# Substitutions in an antibody Fv directed at a TusA family sulfurtransferase

Target, a sulfurtransferase TusA family protein: MSDTRLEADVTVNAIGSSCPGPMMDLVGKAKDVDPGTVIRLQSSNEETEPDVSEWASESGNELVDVVDRGDHWDLYVRIDD

Starting Fv: VH: QVQLQESGPGLVKPSETLSLTCTVSGFSVSDYNWHWVRQAPGKGLEWLGVIDDLGDTPYNTPFTSRLTISVDTSKNQFSLKLSSVTAADTAVYYCARPEHLVFDHWGQGTLVTVSS VL: EIVLTQSPDFQSVTPKEKVTITCRASQSVTSELHWYQQKPDQSPKLLIKHASTLESGIPSRFSGSGSGTDFTLTINSLEAEDAATYYCQQAWDLPKTFGQGTKLEIK

Modelled complex:
């Protein structure tokens, strides 16, 4: 397993937020960025990954990877162009 | 229009620290991830590391103990320091900016020679 | 670390010929594979991004294809100014890695 951090264009920090906070922050940011942008969403909530996966599938965006950092997860999301 | 310009000494003695600065114009240095790439004479391109939007500095494995990348927002610059250099560190050093994680802008490159 | 292997290392070519350069990744990089052109004493220049998307301002004789582990850069009807070294580069995982380069020279 790679220890390598994926790059992102912008980071949304939602560590410490309970559902639906991380999703609301992601959706809000997704509206403000150009197509092709990679967002790194940081969340300490285990529900965030399935929520992001469902949202990405429904919206045509892509959950590229999820990295466990120990005290939070980094979710990498590419915004549809 | 984004422009990147490397600057620093062209000659560094073995065991000393190589220090380079990339001056950014056209955008704020705080808005992007900034990379250093080098190319030894007659050789291919080698990625050195990045400073990202969080201030984290992932470095390529051979350089983790010797490399420091930092940002100076007041001068709109980012910089590279490579300690304990040897002749193997002789190369052209490029600064580069990604857009959507692709290197679309490169500096002109500056040759650094490591020699006594 | 993802290793990229280009083929060929060197090719001497005649103008107007079609040239194909391949890049093979040691593991899948999806479509996060980019191509650069570098002429002597110059910085690399982006040609193709995300495997197949032509960068703005690059002549349409350049094209890219592939996904996963096998990628191709094609130059249709080579021009004299295309003599350069070409590099593939993956941005799927860190460390970012480059192929060893393919040098094209004009006969």
């Amino acid at each position: 397993m790679s220890d390598t951090r994926l790059e992102a264009d912008v980071t949304v920090n939602a560590i410490g937020s309970s559902c639906p906070g991380p999703m609301m922050d992601l959706v809000g940011k997704a509206k403000d960025v150009d197509p092709g942008t990679v967002i790194r969403l940081q969340s300490s909530n285990e529900e965030t990954e399935p929520d992001v996966s469902e949202w990405a599938s429904e919206s045509g965006n892509e959950l590229v990877d999820v990295v466990d950092r120990g005290d939070h997860w980094d979710l990498y999301v590419r915004i549809d162009d | 229009q984004v422009q990147l310009q490397e600057s620093g000494p062209g000659l560094v003695k073995p065991s000393e620290t190589l220090s380079l600065t990339c001056t950014v114009s056209g955008f704020s240095v705080s808005d992007y991830n900034w990379h250093w790439v080098r190319q030894a004479p007659g050789k291919g391109l080698e990625w050195l590391g990045v400073i990202d939007d969080l201030g984290d500095t992932p470095y390529n494995t051979p350089f983790t103990s010797r490399l420091t990348i930092s940002v100076d927002t007041s001068k709109n610059q980012f910089s590279l320091k490579l300690s304990s250099v040897t002749a193997a560190d002789t190369a052209v050093y490029y600064c580069a900016r990604p857009e959507h994680l692709v290197f679309d802008h490169w500096g002109q490159g500056t040759l650094v020679t490591v020699s006594s | 670390e993802i290793v990229l292997t280009q083929s060929p290392d060197f090719q001497s070519v005649t103008p107007k010929e079609k040239v194909t350069i391949t890049c093979r990744a040691s593991q899948s990089v999806t479509s996060e594979l980019h191509w650069y052109q570098q002429k002597p004493d110059q910085s690399p220049k982006l040609l193709i991004k995300h495997a197949s998307t032509l960068e703005s301002g690059i002549p349409s004789r350049f094209s890219g294809s592939g996904s996963g582990t096998d990628f191709t850069l094609t130059i249709n009807s080579l021009e004299a100014e295309d003599a350069a070294t070409y590099y593939c580069q993956q941005a799927w995982d860190l460390p970012k890695t480059f192929g060893q380069g393919t040098k094209l020279e004009i006969k």

The site combined the target's N-terminal loop, around Arg5 to Asp9, with a loop at Asp34 and strands carrying Thr11, Val38, Arg40, Val64, Asp65 and Arg78. In the starting design, heavy-chain aspartates paired with target Arg5 and Arg40, while heavy-chain His35 and light-chain Lys96 met target Glu7. Heavy-chain Leu101 rested on target Val38, and light-chain Trp92 on target Val64.

All structures and binding effects here were computed rather than measured, and may be mistaken. Residues are numbered sequentially along each chain.

## Trial 1: heavy-chain P58D and light-chain E32F/D93R

Heavy-chain P58D with light-chain E32F/D93R was expected to enhance affinity greatly, and the variant became the template, the running best on which substitutions were made. In CDR-H2, Asp58 formed a salt bridge with target Arg5, where proline had made no lasting contact. In CDR-L1, Phe32 lay against target Arg78, replacing the glutamate's salt bridge. In CDR-L3, position 93 left target Thr4 to touch Leu6 and pair with Asp65.

The backbones of heavy-chain Tyr59 and light-chain Leu94 gained hydrogen bonds to target Arg5, as did heavy-chain Asn33 to Glu7, while heavy-chain Asp53 and Leu54 lost contacts around target Thr11 and Arg40. The new charge pairs plausibly helped, but this trial could not apportion the credit.

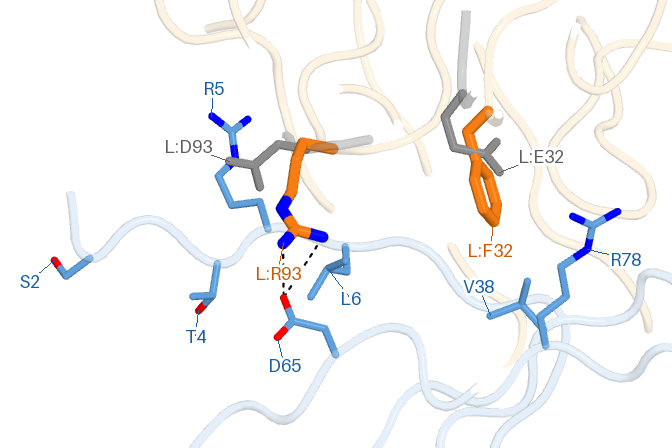
Light-chain D93R and E32F, with old side chains in gray, new ones in orange, and target residues including Leu6, Asp65 and Arg78 in blue. In every panel, a dashed line is a polar contact in that particular model; the text goes by what most predictions agree on, which may be fewer bonds.

## Trial 2: light-chain W92F

The light-chain W92F variant was predicted to bind more tightly and became the template. Both aromatic side chains at this CDR-L3 position rested on target Val64, but light-chain Phe32 now also reached target Val38 and Val64. The smaller ring may have let its neighbor settle onto this hydrophobic patch.

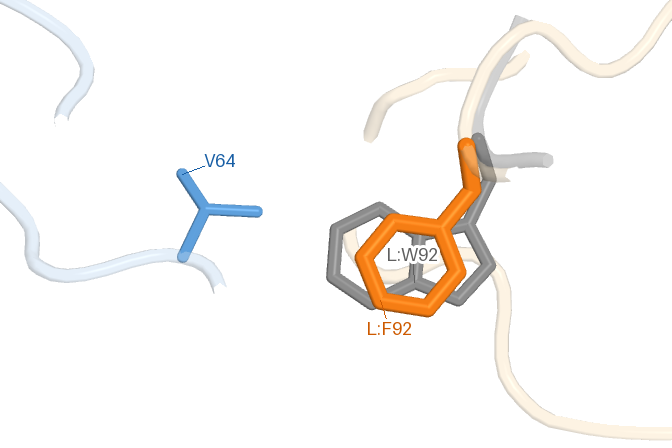
Light-chain W92F beside target Val64.

## Trial 3: heavy-chain L101M/F103L and light-chain K96Y

The calculation strongly disfavored heavy-chain L101M/F103L with light-chain K96Y, and the template was kept. In CDR-H3, Leu101 had covered target Glu7, Ala8 and Val38, whereas methionine touched Glu7 and Asp9. Neither residue at 103 made a steady contact. In CDR-L3, Tyr96 exchanged the salt bridge to target Glu7 for a hydrogen bond and packing. The Fv shifted, and heavy-chain His100 came away from target Gly36 and Thr37. Lost charge pairing and lost hydrophobic contact could both have contributed.

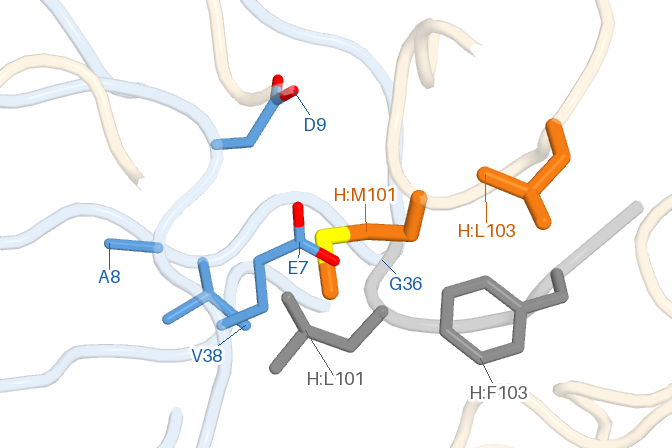
Heavy-chain L101M/F103L with target Glu7, Ala8, Asp9, Gly36 and Val38.

## Trial 4: heavy-chain H100K

Heavy-chain H100K was expected to reduce affinity and was not retained. The CDR-H3 histidine had lain against target Gly36 and Thr37. Lysine kept the backbone hydrogen bond to target Asp9 but ran along Asp34, Pro35 and Gly36, forming a salt bridge with Asp34. That pair apparently did not repay the loss of the Thr37 contact and of light-chain Phe32's contact with target Val64.

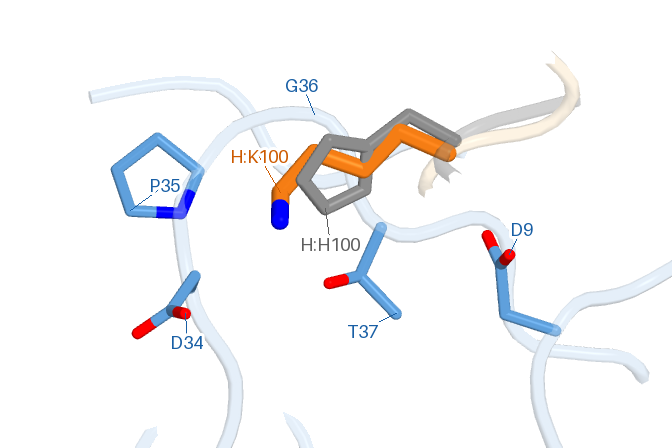
Heavy-chain H100K near target Asp9 and Asp34 to Thr37.

## Trial 5: heavy-chain D58I and light-chain F32Y/L94R

With heavy-chain D58I and light-chain F32Y/L94R, the Fv was predicted to bind far more weakly, so the template stood. The variant could not be placed reliably on the target. Its substitutions removed a charged partner of target Arg5, added a hydroxyl to the ring facing Val38, Val64 and Arg78, and put a positive charge where Leu94 had lined Arg5 to Glu7. Any of these might have been responsible.

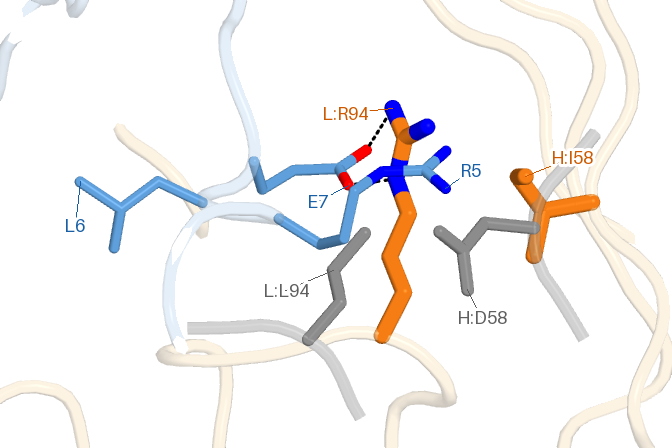
Light-chain L94R and heavy-chain D58I with target Arg5, Leu6 and Glu7.

## Trial 6: light-chain L94I

Light-chain L94I left predicted affinity essentially unchanged, and the template kept leucine. Both isomers lay along target Arg5, Leu6 and Glu7 and made the same backbone-to-backbone hydrogen bond with Arg5. This CDR-L3 position seemed indifferent to the change in branching.

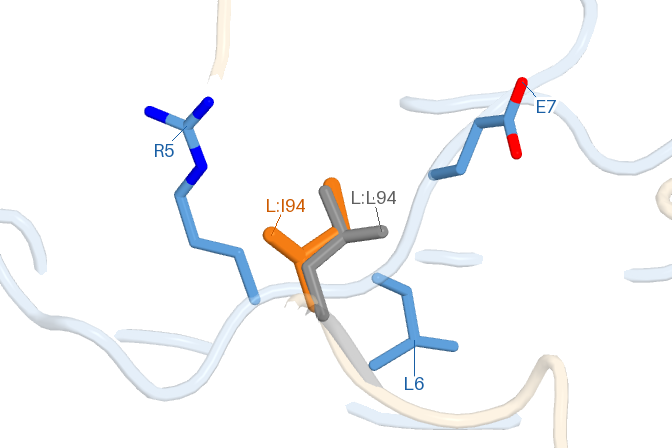
Light-chain L94I alongside target Arg5, Leu6 and Glu7.

## Trial 7: light-chain F32N

A large reduction in affinity was expected from light-chain F32N, which was set aside. Phenylalanine had spanned target Val38, Val64 and Arg78. No dependable binding geometry emerged for the variant, but a short, polar amide would probably be a poor replacement for a ring over two valines.

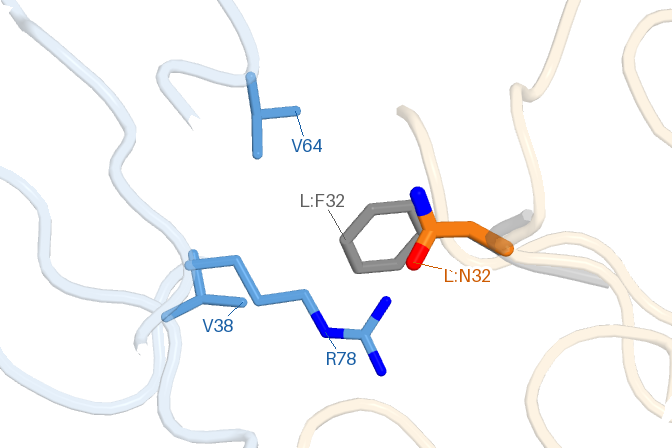
Light-chain F32N, laid onto the template's pose, with target Val38, Val64 and Arg78.

## Trial 8: heavy-chain H100R

Heavy-chain H100R was disfavored by the calculation, leaving the template unchanged. Arginine preserved the backbone bond to target Asp9 and the contact with Gly36, but lost Thr37. Although heavy-chain Leu101 gained a backbone bond to Asp9, light-chain Phe32 again parted from target Val64. Together with lysine, this suggested that long cationic side chains fitted poorly here.

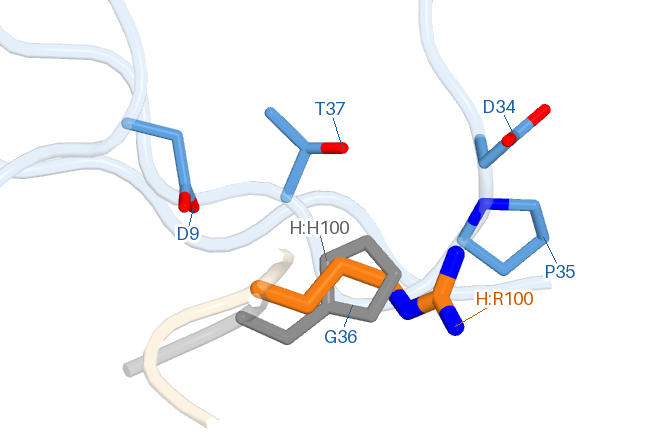
Heavy-chain H100R near target Asp9 and Asp34 to Thr37.

## Trial 9: light-chain F32S

The light-chain F32S variant was predicted to bind more weakly and was not carried forward. Serine made no persistent contact where the ring had covered target Val38, Val64 and Arg78. Heavy-chain Asp53 regained target Arg40, and heavy-chain His100 added contacts with Asp34 and Thr37, but these apparently could not offset the lost nonpolar packing.

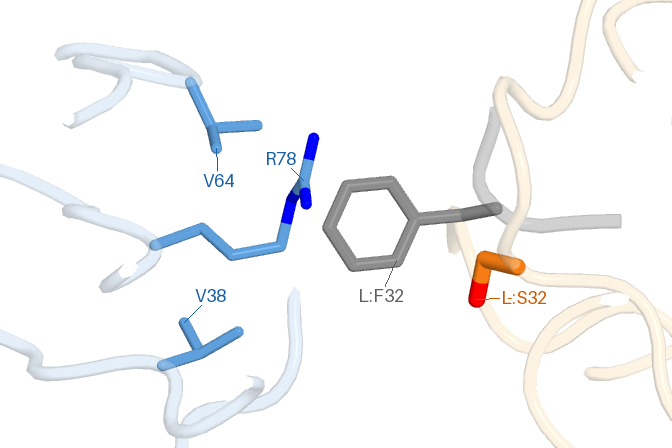
Light-chain F32S opposite target Val38, Val64 and Arg78.

## Trial 10: heavy-chain D58T and light-chain A91G/K96I

Combining heavy-chain D58T with light-chain A91G/K96I was expected to reduce affinity sharply, and none was adopted. The modelled complex was too uncertain to assign contacts. Asp58 and Lys96 had formed salt bridges with target Arg5 and Glu7, respectively, while Ala91 had no steady partner. Removing both charges was a plausible cause, although glycine might also have loosened CDR-L3.

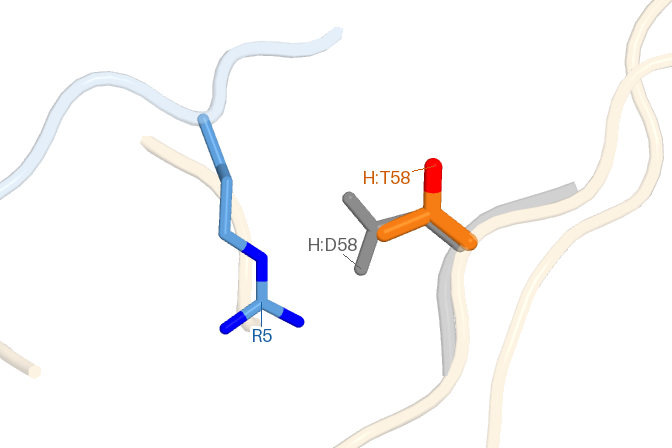
Heavy-chain D58T, laid onto the template's pose, with target Arg5.

## Trial 11: light-chain K96Y

On its own, light-chain K96Y was strongly disfavored by the calculation, and lysine stayed. Tyrosine touched target Glu7 and hydrogen-bonded to it, but could not balance its charge. Heavy-chain Leu101 also lost target Ala8, and light-chain Phe32 lost Val64. This substitution alone thus sufficed for a large penalty like that of trial 3, probably because Glu7 needed a cationic partner.

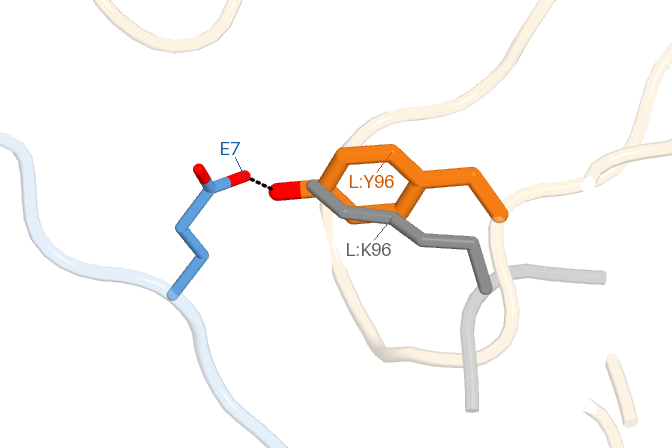
Light-chain K96Y beside target Glu7.

## Trial 12: heavy-chain D58E

Weaker binding was predicted for heavy-chain D58E, so the template retained aspartate. The salt bridge with target Arg5 survived, and heavy-chain His100 gained a hydrogen bond to target Thr37. The contacts did not explain the decline, though the longer side chain may have been costlier to hold in place.

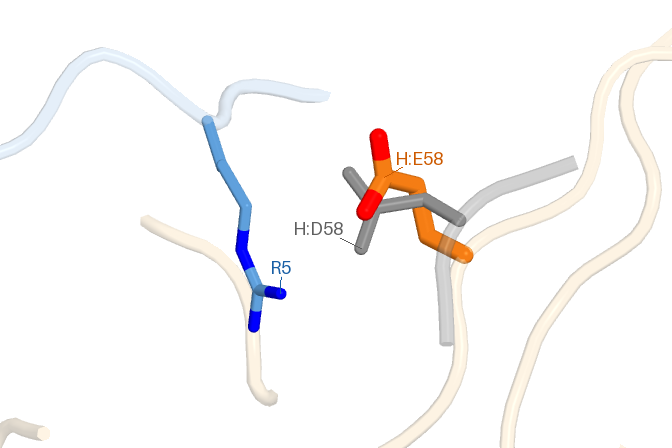
Heavy-chain D58E beside target Arg5.

## Trial 13: heavy-chain Y59E

Heavy-chain Y59E was expected to reduce affinity and was dropped. This CDR-H2 residue bonded to target Arg5 through its backbone both before and after. The only contact lost was between light-chain Phe32 and target Val64, so the cause was unclear and possibly indirect.

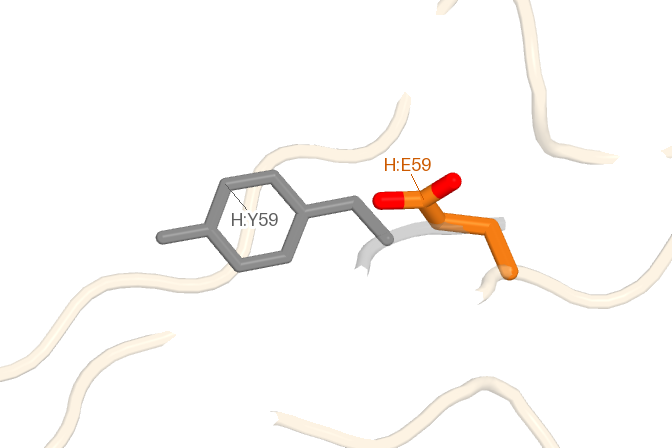
Heavy-chain Y59E, with no target residue near enough to be drawn.

## Trial 14: heavy-chain D58W

The Fv carrying heavy-chain D58W was predicted to bind much more weakly and did not replace the template. Tryptophan lay against target Asp3 and Arg5 but gave up the salt bridge. Light-chain Arg93 gained target Thr4, while light-chain Phe32 and Leu94 lost Val64 and Leu6, respectively. Added bulk seemed no substitute for complementary charge.

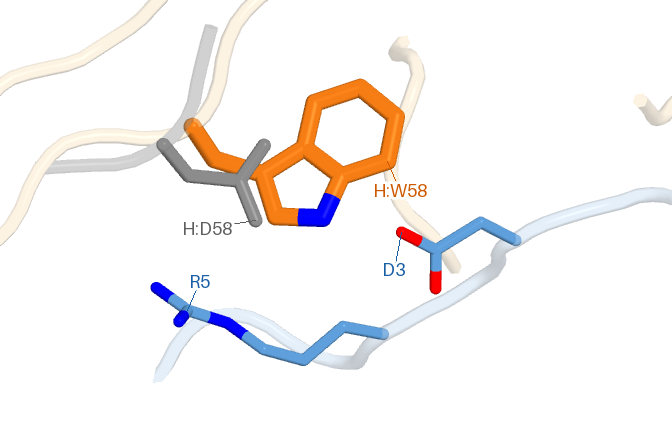
Heavy-chain D58W with target Asp3 and Arg5.

## Trial 15: heavy-chain H100A

The calculation neither favored nor disfavored heavy-chain H100A, and histidine remained. Alanine kept the backbone bond to target Asp9 and the contact with Gly36 but lost Thr37, while heavy-chain Asp53 gained bonds to target Thr11 and Arg40. The histidine ring therefore appeared dispensable, and losing Thr37 was unlikely to explain the lysine and arginine results by itself.

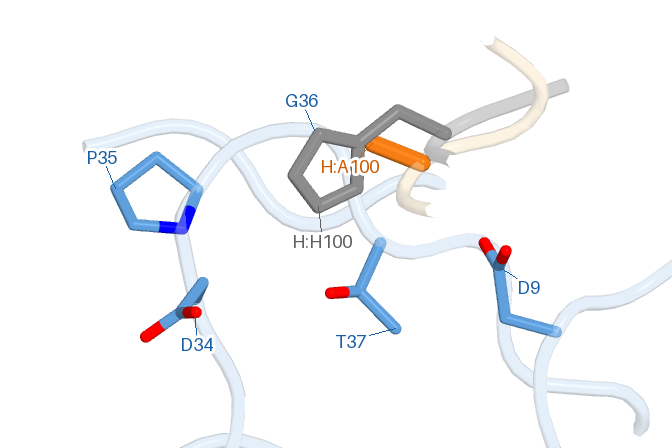
Heavy-chain H100A near target Asp9 and Asp34 to Thr37.

## Trial 16: heavy-chain D58T

Heavy-chain D58T alone was expected to reduce affinity greatly, and the template held. Threonine touched target Arg5 without pairing with its charge. New contacts from heavy-chain Asp53 to target Thr11 and Arg40, and from light-chain Arg93 to Thr4, did not compensate. Since small and large neutral residues both cost more than glutamate, negative charge seemed the main requirement here.

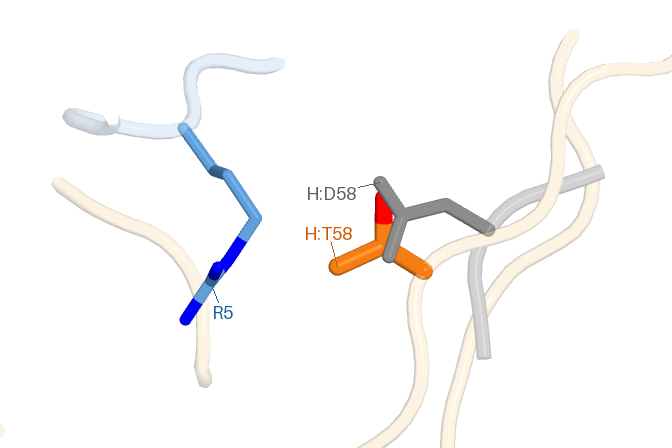
Heavy-chain D58T beside target Arg5.

## Trial 17: heavy-chain P98S

Tighter binding was predicted for heavy-chain P98S, which entered the template. The CDR-H3 proline had only grazed target Glu7, whereas serine hydrogen-bonded to it, joining heavy-chain Asn33 and His35 and light-chain Lys96. Heavy-chain His100 also gained a hydrogen bond to target Thr37. The extra donor probably helped replace the water that the Glu7 carboxylate would shed on binding.

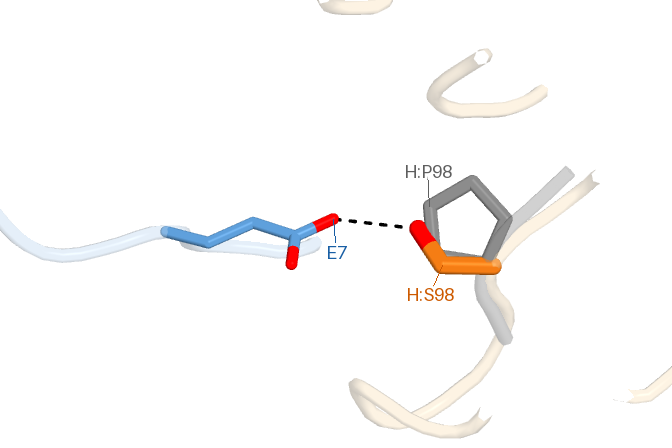
Heavy-chain P98S beside target Glu7.

## The resulting design and the target's preferences

The best variant of the series carried heavy-chain P58D/P98S and light-chain E32F/W92F/D93R. Its interface was modelled with confidence, and it was predicted to bind far more tightly than the starting Fv.

Final Fv: VH: QVQLQESGPGLVKPSETLSLTCTVSGFSVSDYNWHWVRQAPGKGLEWLGVIDDLGDTDYNTPFTSRLTISVDTSKNQFSLKLSSVTAADTAVYYCARSEHLVFDHWGQGTLVTVSS VL: EIVLTQSPDFQSVTPKEKVTITCRASQSVTSFLHWYQQKPDQSPKLLIKHASTLESGIPSRFSGSGSGTDFTLTINSLEAEDAATYYCQQAFRLPKTFGQGTKLEIK

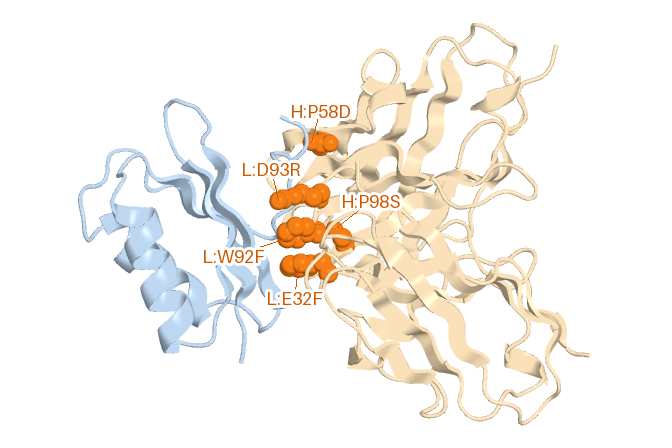
The whole final complex, with the target in pale blue, the binder in pale orange and side chains that differ from the start as orange spheres.

The predictions favored matching the charges of the target's N-terminal loop. Target Arg5 was best served by aspartate at heavy-chain 58, and target Glu7 by light-chain Lys96 together with hydrogen-bond donors at heavy-chain 33, 35 and 98. Backbone bonds from heavy-chain 59 and 100 and light-chain 94 held the same loop, with aliphatic packing from heavy-chain Leu101 and leucine or isoleucine at light-chain 94. On the strands, the predictions favored phenylalanines at light-chain 32 and 92 over the patch formed by target Val38, Val64 and Arg78. Light-chain Arg93 paired with target Asp65, although its contribution was never isolated.

The substitutions to avoid, by these predictions, were neutral residues at heavy-chain 58, tyrosine in place of light-chain Lys96, small polar residues at light-chain 32, glutamate at heavy-chain 59, and long cations at heavy-chain 100, where histidine or alanine sufficed.